Client: My target is human Mucin-6 (MUC6): GHCSLEGGSFVTTFDARPYRFHGTCTYILLQSPQLPEDGALMAVYDKSGVSHSETSLVAVVYLSRQDKIVISQDEVVTNNGEAKWLPYKTRNITVFRQTSTHLQMATSFGLELVVQLRPIFQAYVTVGPQFRGQTRGLCGNFNGDTTDDFTTSMGIAEGTASLFVDSWRAGNCPAALERETDPCS

The starting minibinder is: SMKRIRVYIEVEGDPEKIEEAAEKIKEIAKELGVPVLVWVREEDGKTVVVILVEGDEEKVKEFVERVREILKELGAKVEVEEEEL

In silico complex, binder last:
């Protein structure tokens, strides 16, 4: 299964459903029982500097009970707040420079993350077949049906991306309605 | 003290009350100036709210105390783990 985070907040789910959203928050990309130690993959979005309604990916976070690995647009990789030289290896995870413009996080549990650093910060998530039907978050549920990929954190299938995306916020950030009422910030 | 800690809180309870609590918890984090992650996880068919806070020990402990008060009033089942960074 493949999920992509491209351009200025474009997402394509594991079931190939494309959508775009505008938000400045940390969001849950992927949760699954297949990720050890209550693992989750998250994405951080911020303003692109063009207008307050334009947002882009600025970091990807893999969080578990043991690790908080952050890959950011400034090309710094940290674990639990400490900067790490690449290649960086834990028991189940290796982060390395794939090319001059791409970093890769490979895992023993069927998750692979490729981050394009330049010219635009983008991310590509690949999961093995054991994840089929067992994912939640912005990358969808990986069940082969695009009609319920916008399932919220409370299990409600939505028809629009905005309510779905807001339900997967993990950071301390305003909801979409609050952002719409503050045009200057 | 300059000591930094991480606190990992798991909350089980009524889904509607959990959602309301999560918003209040994010407001407390903003008031105290501590970075926080609050998200929802499903475990064995149950909705679990997870709260991760990291930072200066004094600020984080104040955050945890205020959050425990909110969760106690809701009757939620709460598990807390603290780790020195």

What is the site like?

Consultant: It is mostly loops, around a hydrophobic patch of target Ile28, Met42 and Leu63, with Arg65 and Lys68 nearby. The binder's second strand lays Trp39 on that patch, and its Val38 pairs backbone to backbone with target Ala170. Nothing here is measured: structures and binding effects alike are computed predictions.

Client: What about a design with isoleucine in place of Leu37 and tyrosine in place of Trp39?

Consultant: That is predicted to be deleterious. Residue 37 shifts from target Thr26 to Met42 and Ala170, while tyrosine keeps target Ile28 and Met42 but loses Leu63 and Ala170. Poorer coverage of the patch may be responsible. The start remains the incumbent.

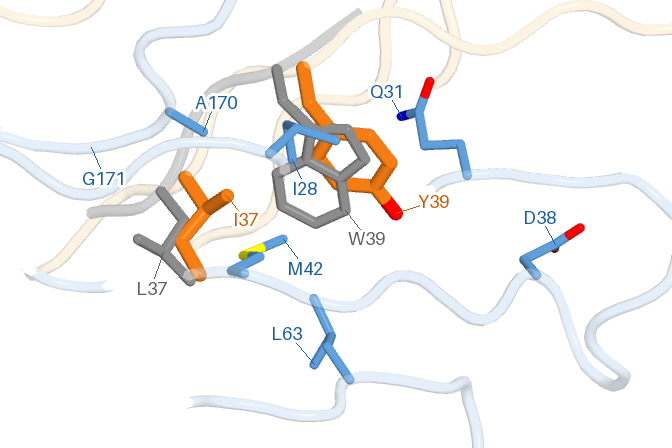
Isoleucine in place of Leu37 and tyrosine in place of Trp39, with old side chains gray, new ones orange and target residues, including Ile28, Met42 and Leu63, blue. Throughout, dashed lines are the polar contacts of just the one model drawn; the description keeps to bonds found in a majority of the models.

Client: And leucine in place of Glu23, glutamate in place of both Lys26 and Pro35, and phenylalanine in place of Trp39?

Consultant: This set is predicted to be beneficial and becomes the incumbent. On the first helix, Glu26 removes a like-charge pairing with target Arg169, while Leu23 makes no lasting contact. Glu35 gains a salt bridge to target Lys68, and Phe39 keeps tryptophan's partners. Binder Val38 adds a backbone hydrogen bond to target Gly171. Better charge matching plausibly helps, though no edit is isolated.

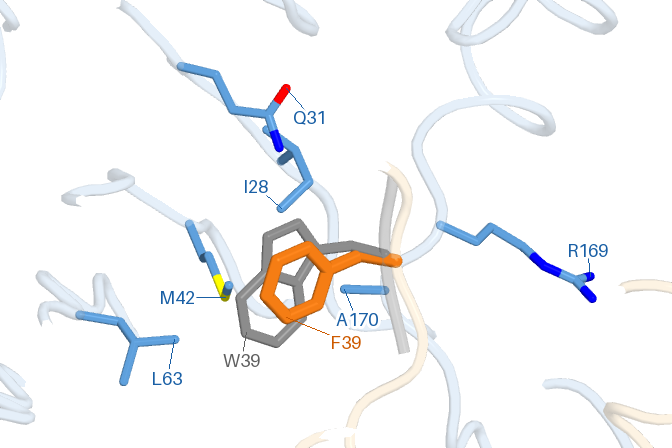
Phenylalanine in place of Trp39, with target Ile28, Met42, Leu63 and Ala170.

Client: How about isoleucine in place of Val36 and phenylalanine in place of Leu37?

Consultant: The pair is predicted to be strongly deleterious. Ile36, like valine, only grazes the target, and Phe37 trades target Ala170 for Lys68. The bond to target Gly171 disappears, and binder Phe39 and Val40 lose contacts, suggesting that the added bulk unseats the strand.

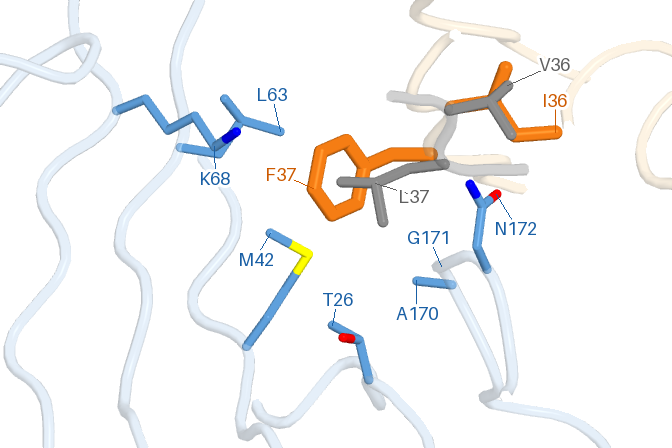
Isoleucine in place of Val36 and phenylalanine in place of Leu37, with target Thr26, Met42 and Lys68.

Client: What of phenylalanine in place of Leu37 with threonine in place of Val50?

Consultant: The predicted effect is deleterious. Phe37 keeps leucine's partners and adds target Lys68, but the Gly171 bond goes again. Position 50, on the third strand, has no stable target contact either way, so any cost of polar threonine may lie within the binder.

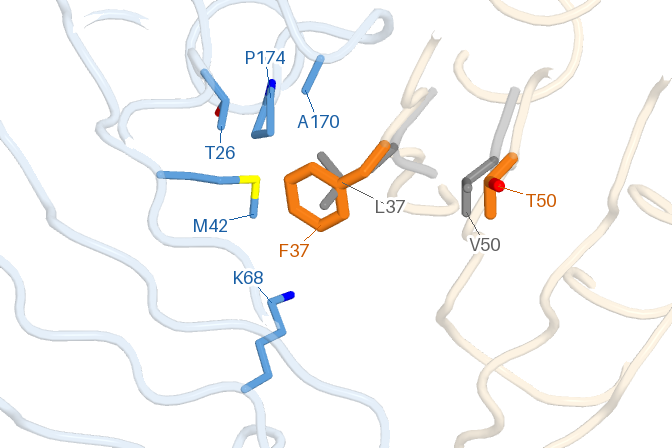
Phenylalanine in place of Leu37 and threonine in place of Val50, with target Met42, Lys68 and Ala170.

Client: And phenylalanine in place of Leu37 with isoleucine in place of Val40?

Consultant: It is predicted to be deleterious. Ile40 preserves valine's contacts with target Gln31 and Ser153. However, Phe37 loses target Ala170, Phe39 loses target Met42, and the Gly171 bond is absent, so the ring may fit poorly here.

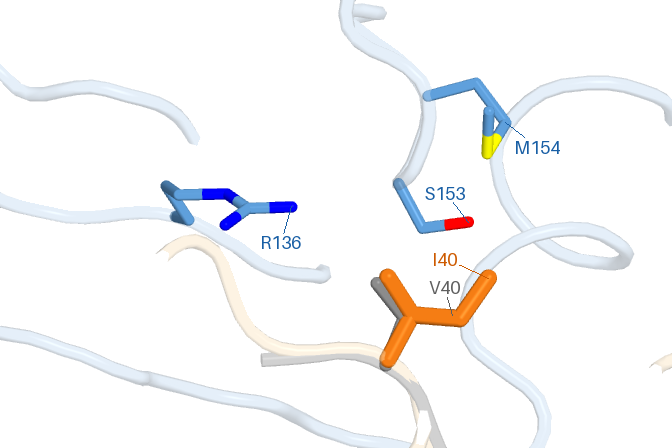
Isoleucine in place of Val40, with target Arg136, Ser153 and Met154.

Client: Suppose the binder has alanine in place of Leu23, threonine in place of Val36 and phenylalanine in place of Leu37?

Consultant: Together they are predicted to be highly deleterious. Ala23 stays off the target, Thr36 gains a hydrogen bond to target Asn172, and Phe37 adds target Lys68. The strand's backbone bonds to target Gly171 and Gln31 vanish, which may outweigh those gains.

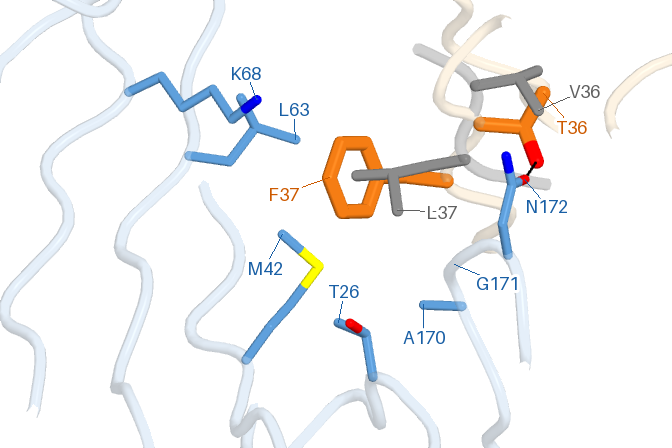
Threonine in place of Val36 and phenylalanine in place of Leu37, with target Lys68, Gly171 and Asn172.

Client: What about phenylalanine in place of Leu37 with tryptophan in place of Leu52?

Consultant: This design is predicted to be beneficial and takes over as incumbent. Leu52, on the third strand, has no persistent contact in the previous incumbent, whereas Trp52 reaches target Leu63 and Lys68. Phe37 adds those same partners, and binder Arg6 bonds to the backbone of target Arg65. The rings may jointly cover the leucine and the lysine's nonpolar stem. Binder Glu54 loses its salt bridge to Lys68, and the Gly171 bond goes here too, so losing that bond alone cannot explain the earlier setbacks.

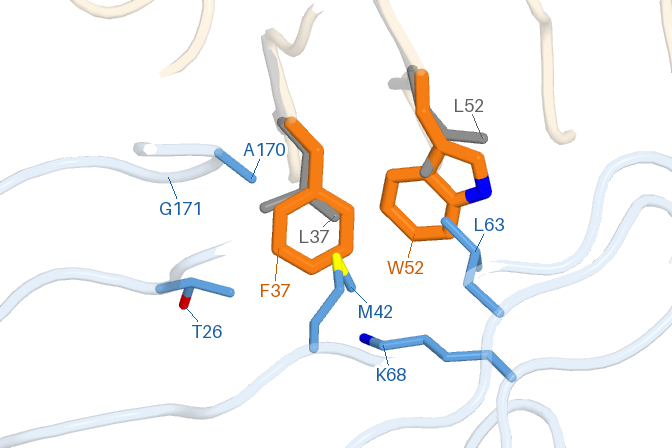
Phenylalanine in place of Leu37 and tryptophan in place of Leu52, with target Met42, Leu63 and Lys68.

Client: And tyrosine in place of Phe39 with leucine in place of Trp52?

Consultant: The prediction is strongly deleterious. Tyr39 adds target Met42, but Leu52 no longer reaches target Lys68, and binder Phe37 loses Lys68 and Ala170. Leucine may undo the joint packing, and a hydroxyl may suit the hydrophobic patch poorly.

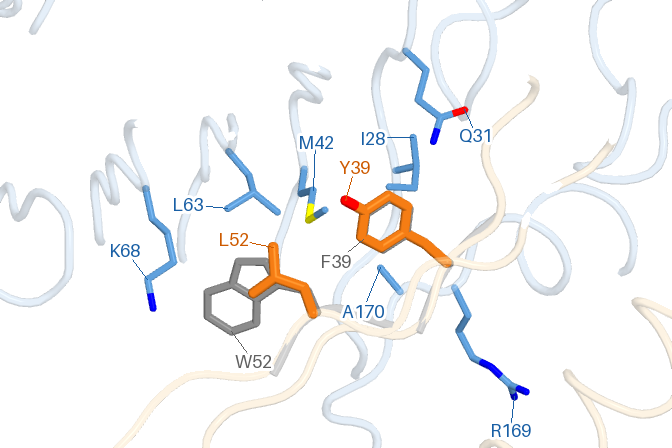
Tyrosine in place of Phe39 and leucine in place of Trp52, with target Ile28, Leu63 and Lys68.

Client: How does tryptophan in place of Tyr8 fare with leucine in place of Trp52?

Consultant: It is predicted to be slightly deleterious. On the first strand, Trp8 gives up a hydrogen bond to target Ser64 but spreads across Leu63, Ser64 and Arg65. Binder residues 37 and 52 both lose target Lys68. The broader ring at 8 may partly compensate.

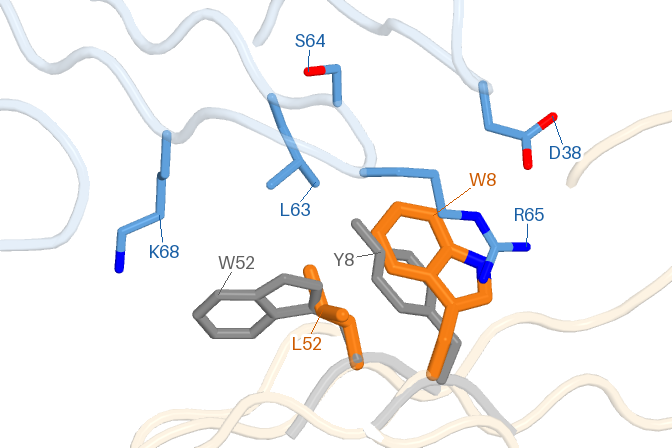
Tryptophan in place of Tyr8 and leucine in place of Trp52, with target Leu63, Arg65 and Lys68.

Client: And tyrosine in place of Leu23 with leucine in place of Trp52?

Consultant: Those edits are predicted to be markedly deleterious. Tyr23, like leucine, merely brushes the target. Leu52 loses target Lys68 and binder Arg6 loses its bond to target Arg65, losses that a restored salt bridge from binder Glu54 apparently cannot offset.

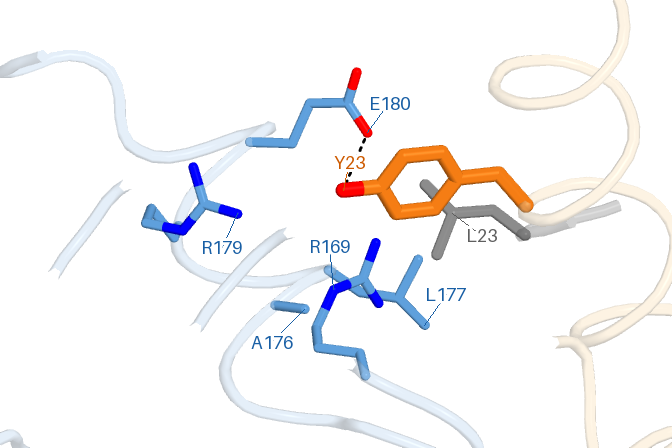
Tyrosine in place of Leu23, with target Arg169, Ala176 and Arg179.

Client: What about just phenylalanine in place of Trp52?

Consultant: That edit alone is predicted to be strongly deleterious. The smaller ring keeps target Leu63 but leaves Lys68 for Ser64 and Arg65. Binder Tyr8, Glu10 and Val40 lose polar links to target Ser64, Arg65 and Gln31, respectively. Being aromatic seems insufficient here, and tryptophan's size and shape probably matter.

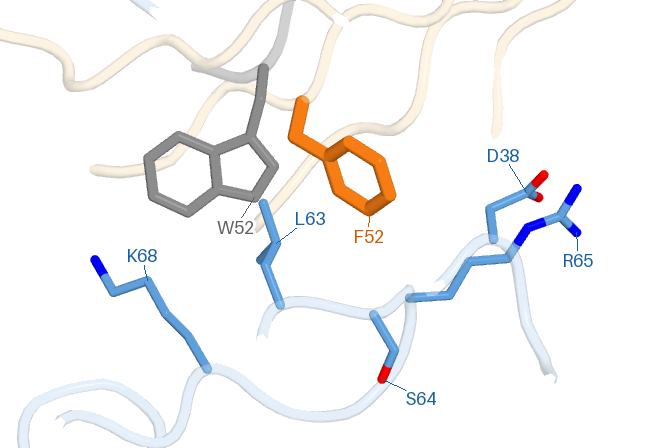
Phenylalanine in place of Trp52, with target Leu63, Ser64, Arg65 and Lys68.

Client: How about tryptophan in place of Tyr8, tyrosine in place of Glu26, isoleucine in place of Val40 and leucine in place of Thr47?

Consultant: The combination is predicted to be beneficial, making it the incumbent. Trp8 again trades its hydrogen bond for wider packing, now including target Asp38. Tyr26 lies against target Gly171 as well as Asn172. Ile40 and Leu47 both gain target Met154, whose nonpolar side chain suits them. Burying more surface probably helps, but the credit cannot be divided.

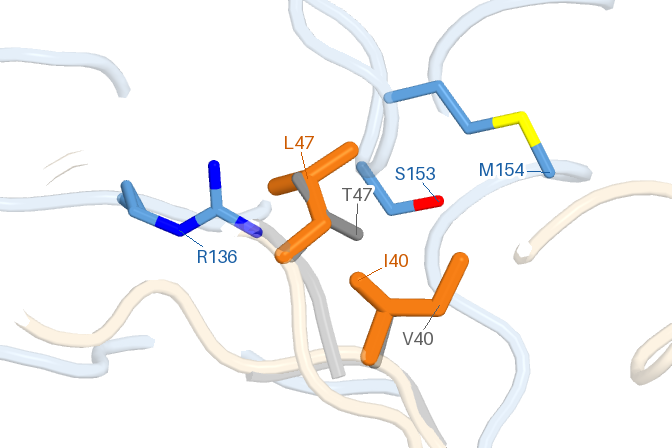
Isoleucine in place of Val40 and leucine in place of Thr47, with target Arg136, Ser153 and Met154.

Client: And asparagine in place of both Arg6 and Glu84?

Consultant: That is predicted to be neutral, so the incumbent stays. Asn6 drops arginine's hydrogen bonds to target Arg65 and Asn80, and loop residue 84 loses a faint touch on target Gln66. Those bonds may be dispensable, or offset as binder Phe37 and Phe39 regain target Thr26 and Met42.

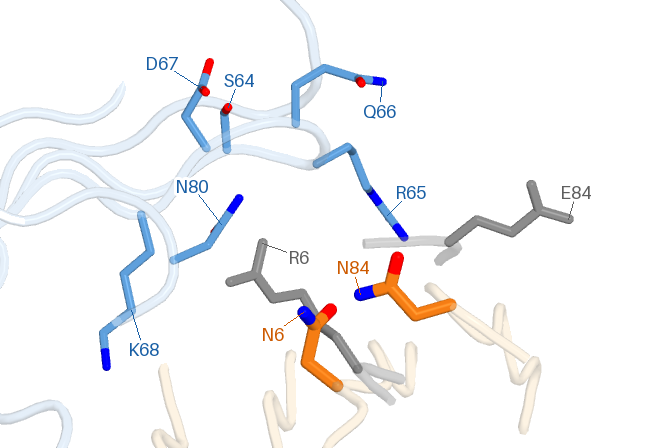
Asparagine in place of both Arg6 and Glu84, with target Arg65, Gln66 and Asn80.

Client: What of phenylalanine in place of Val38 and aspartate in place of Glu83?

Consultant: A deleterious effect is predicted. Phe38 keeps the backbone bond to target Ala170 without adding contacts. On the fourth strand, the shorter Asp83 still pairs with target Arg65 but loses the hydrogen bond to Gln66. Either lost reach or added bulk could be responsible.

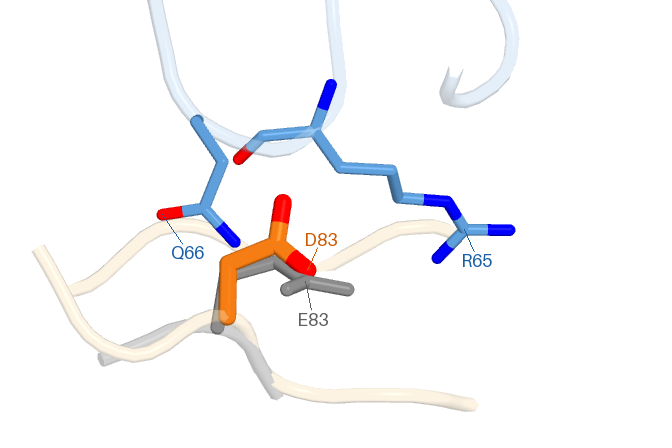
Aspartate in place of Glu83, with target Arg65 and Gln66.

Client: Which design is best overall?

Consultant: The incumbent, which has a confidently modelled interface and is predicted to be far better than the start. It carries Trp8, Leu23, Tyr26, Glu35, Phe37, Phe39, Ile40, Leu47 and Trp52: SMKRIRVWIEVEGDPEKIEEAALKIYEIAKELGVEVFVFIREEDGKLVVVIWVEGDEEKVKEFVERVREILKELGAKVEVEEEEL

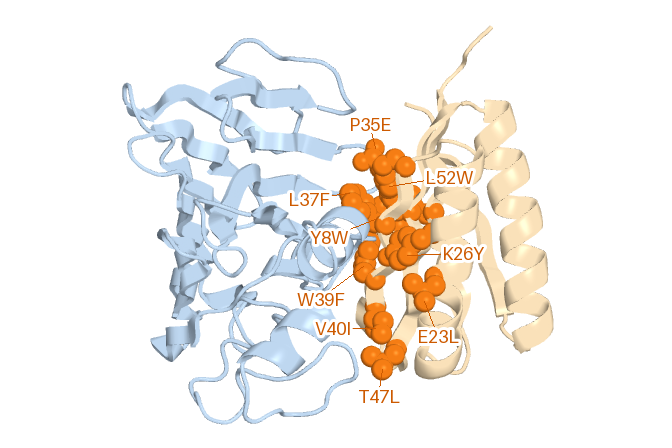
The final complex, with the target pale blue, the binder pale orange and side chains that differ from the start as orange spheres.

Client: So what does this target want from a binder?

Consultant: The predictions favor a strand whose backbone bonds to target Ala170 and Gln31, with aromatic side chains over the hydrophobic patch. The clearest preference is binder Trp52, against target Leu63 and Lys68, and Phe37 appears in an improvement only alongside it. Grouped edits support Phe39 on the patch, Trp8 and Tyr26 against target loops, and aliphatic Ile40 and Leu47 at target Met154. Binder glutamates complement the target's positive charges, with position 35 facing Lys68 and positions 10, 81 and 83 facing Arg65.

The predictions disfavor shrinking binder Trp52 to leucine or phenylalanine. Less certainly, since these edits never appear alone, they also disfavor tyrosine at 39, replacing Val36, and phenylalanine at 38 with aspartate at 83.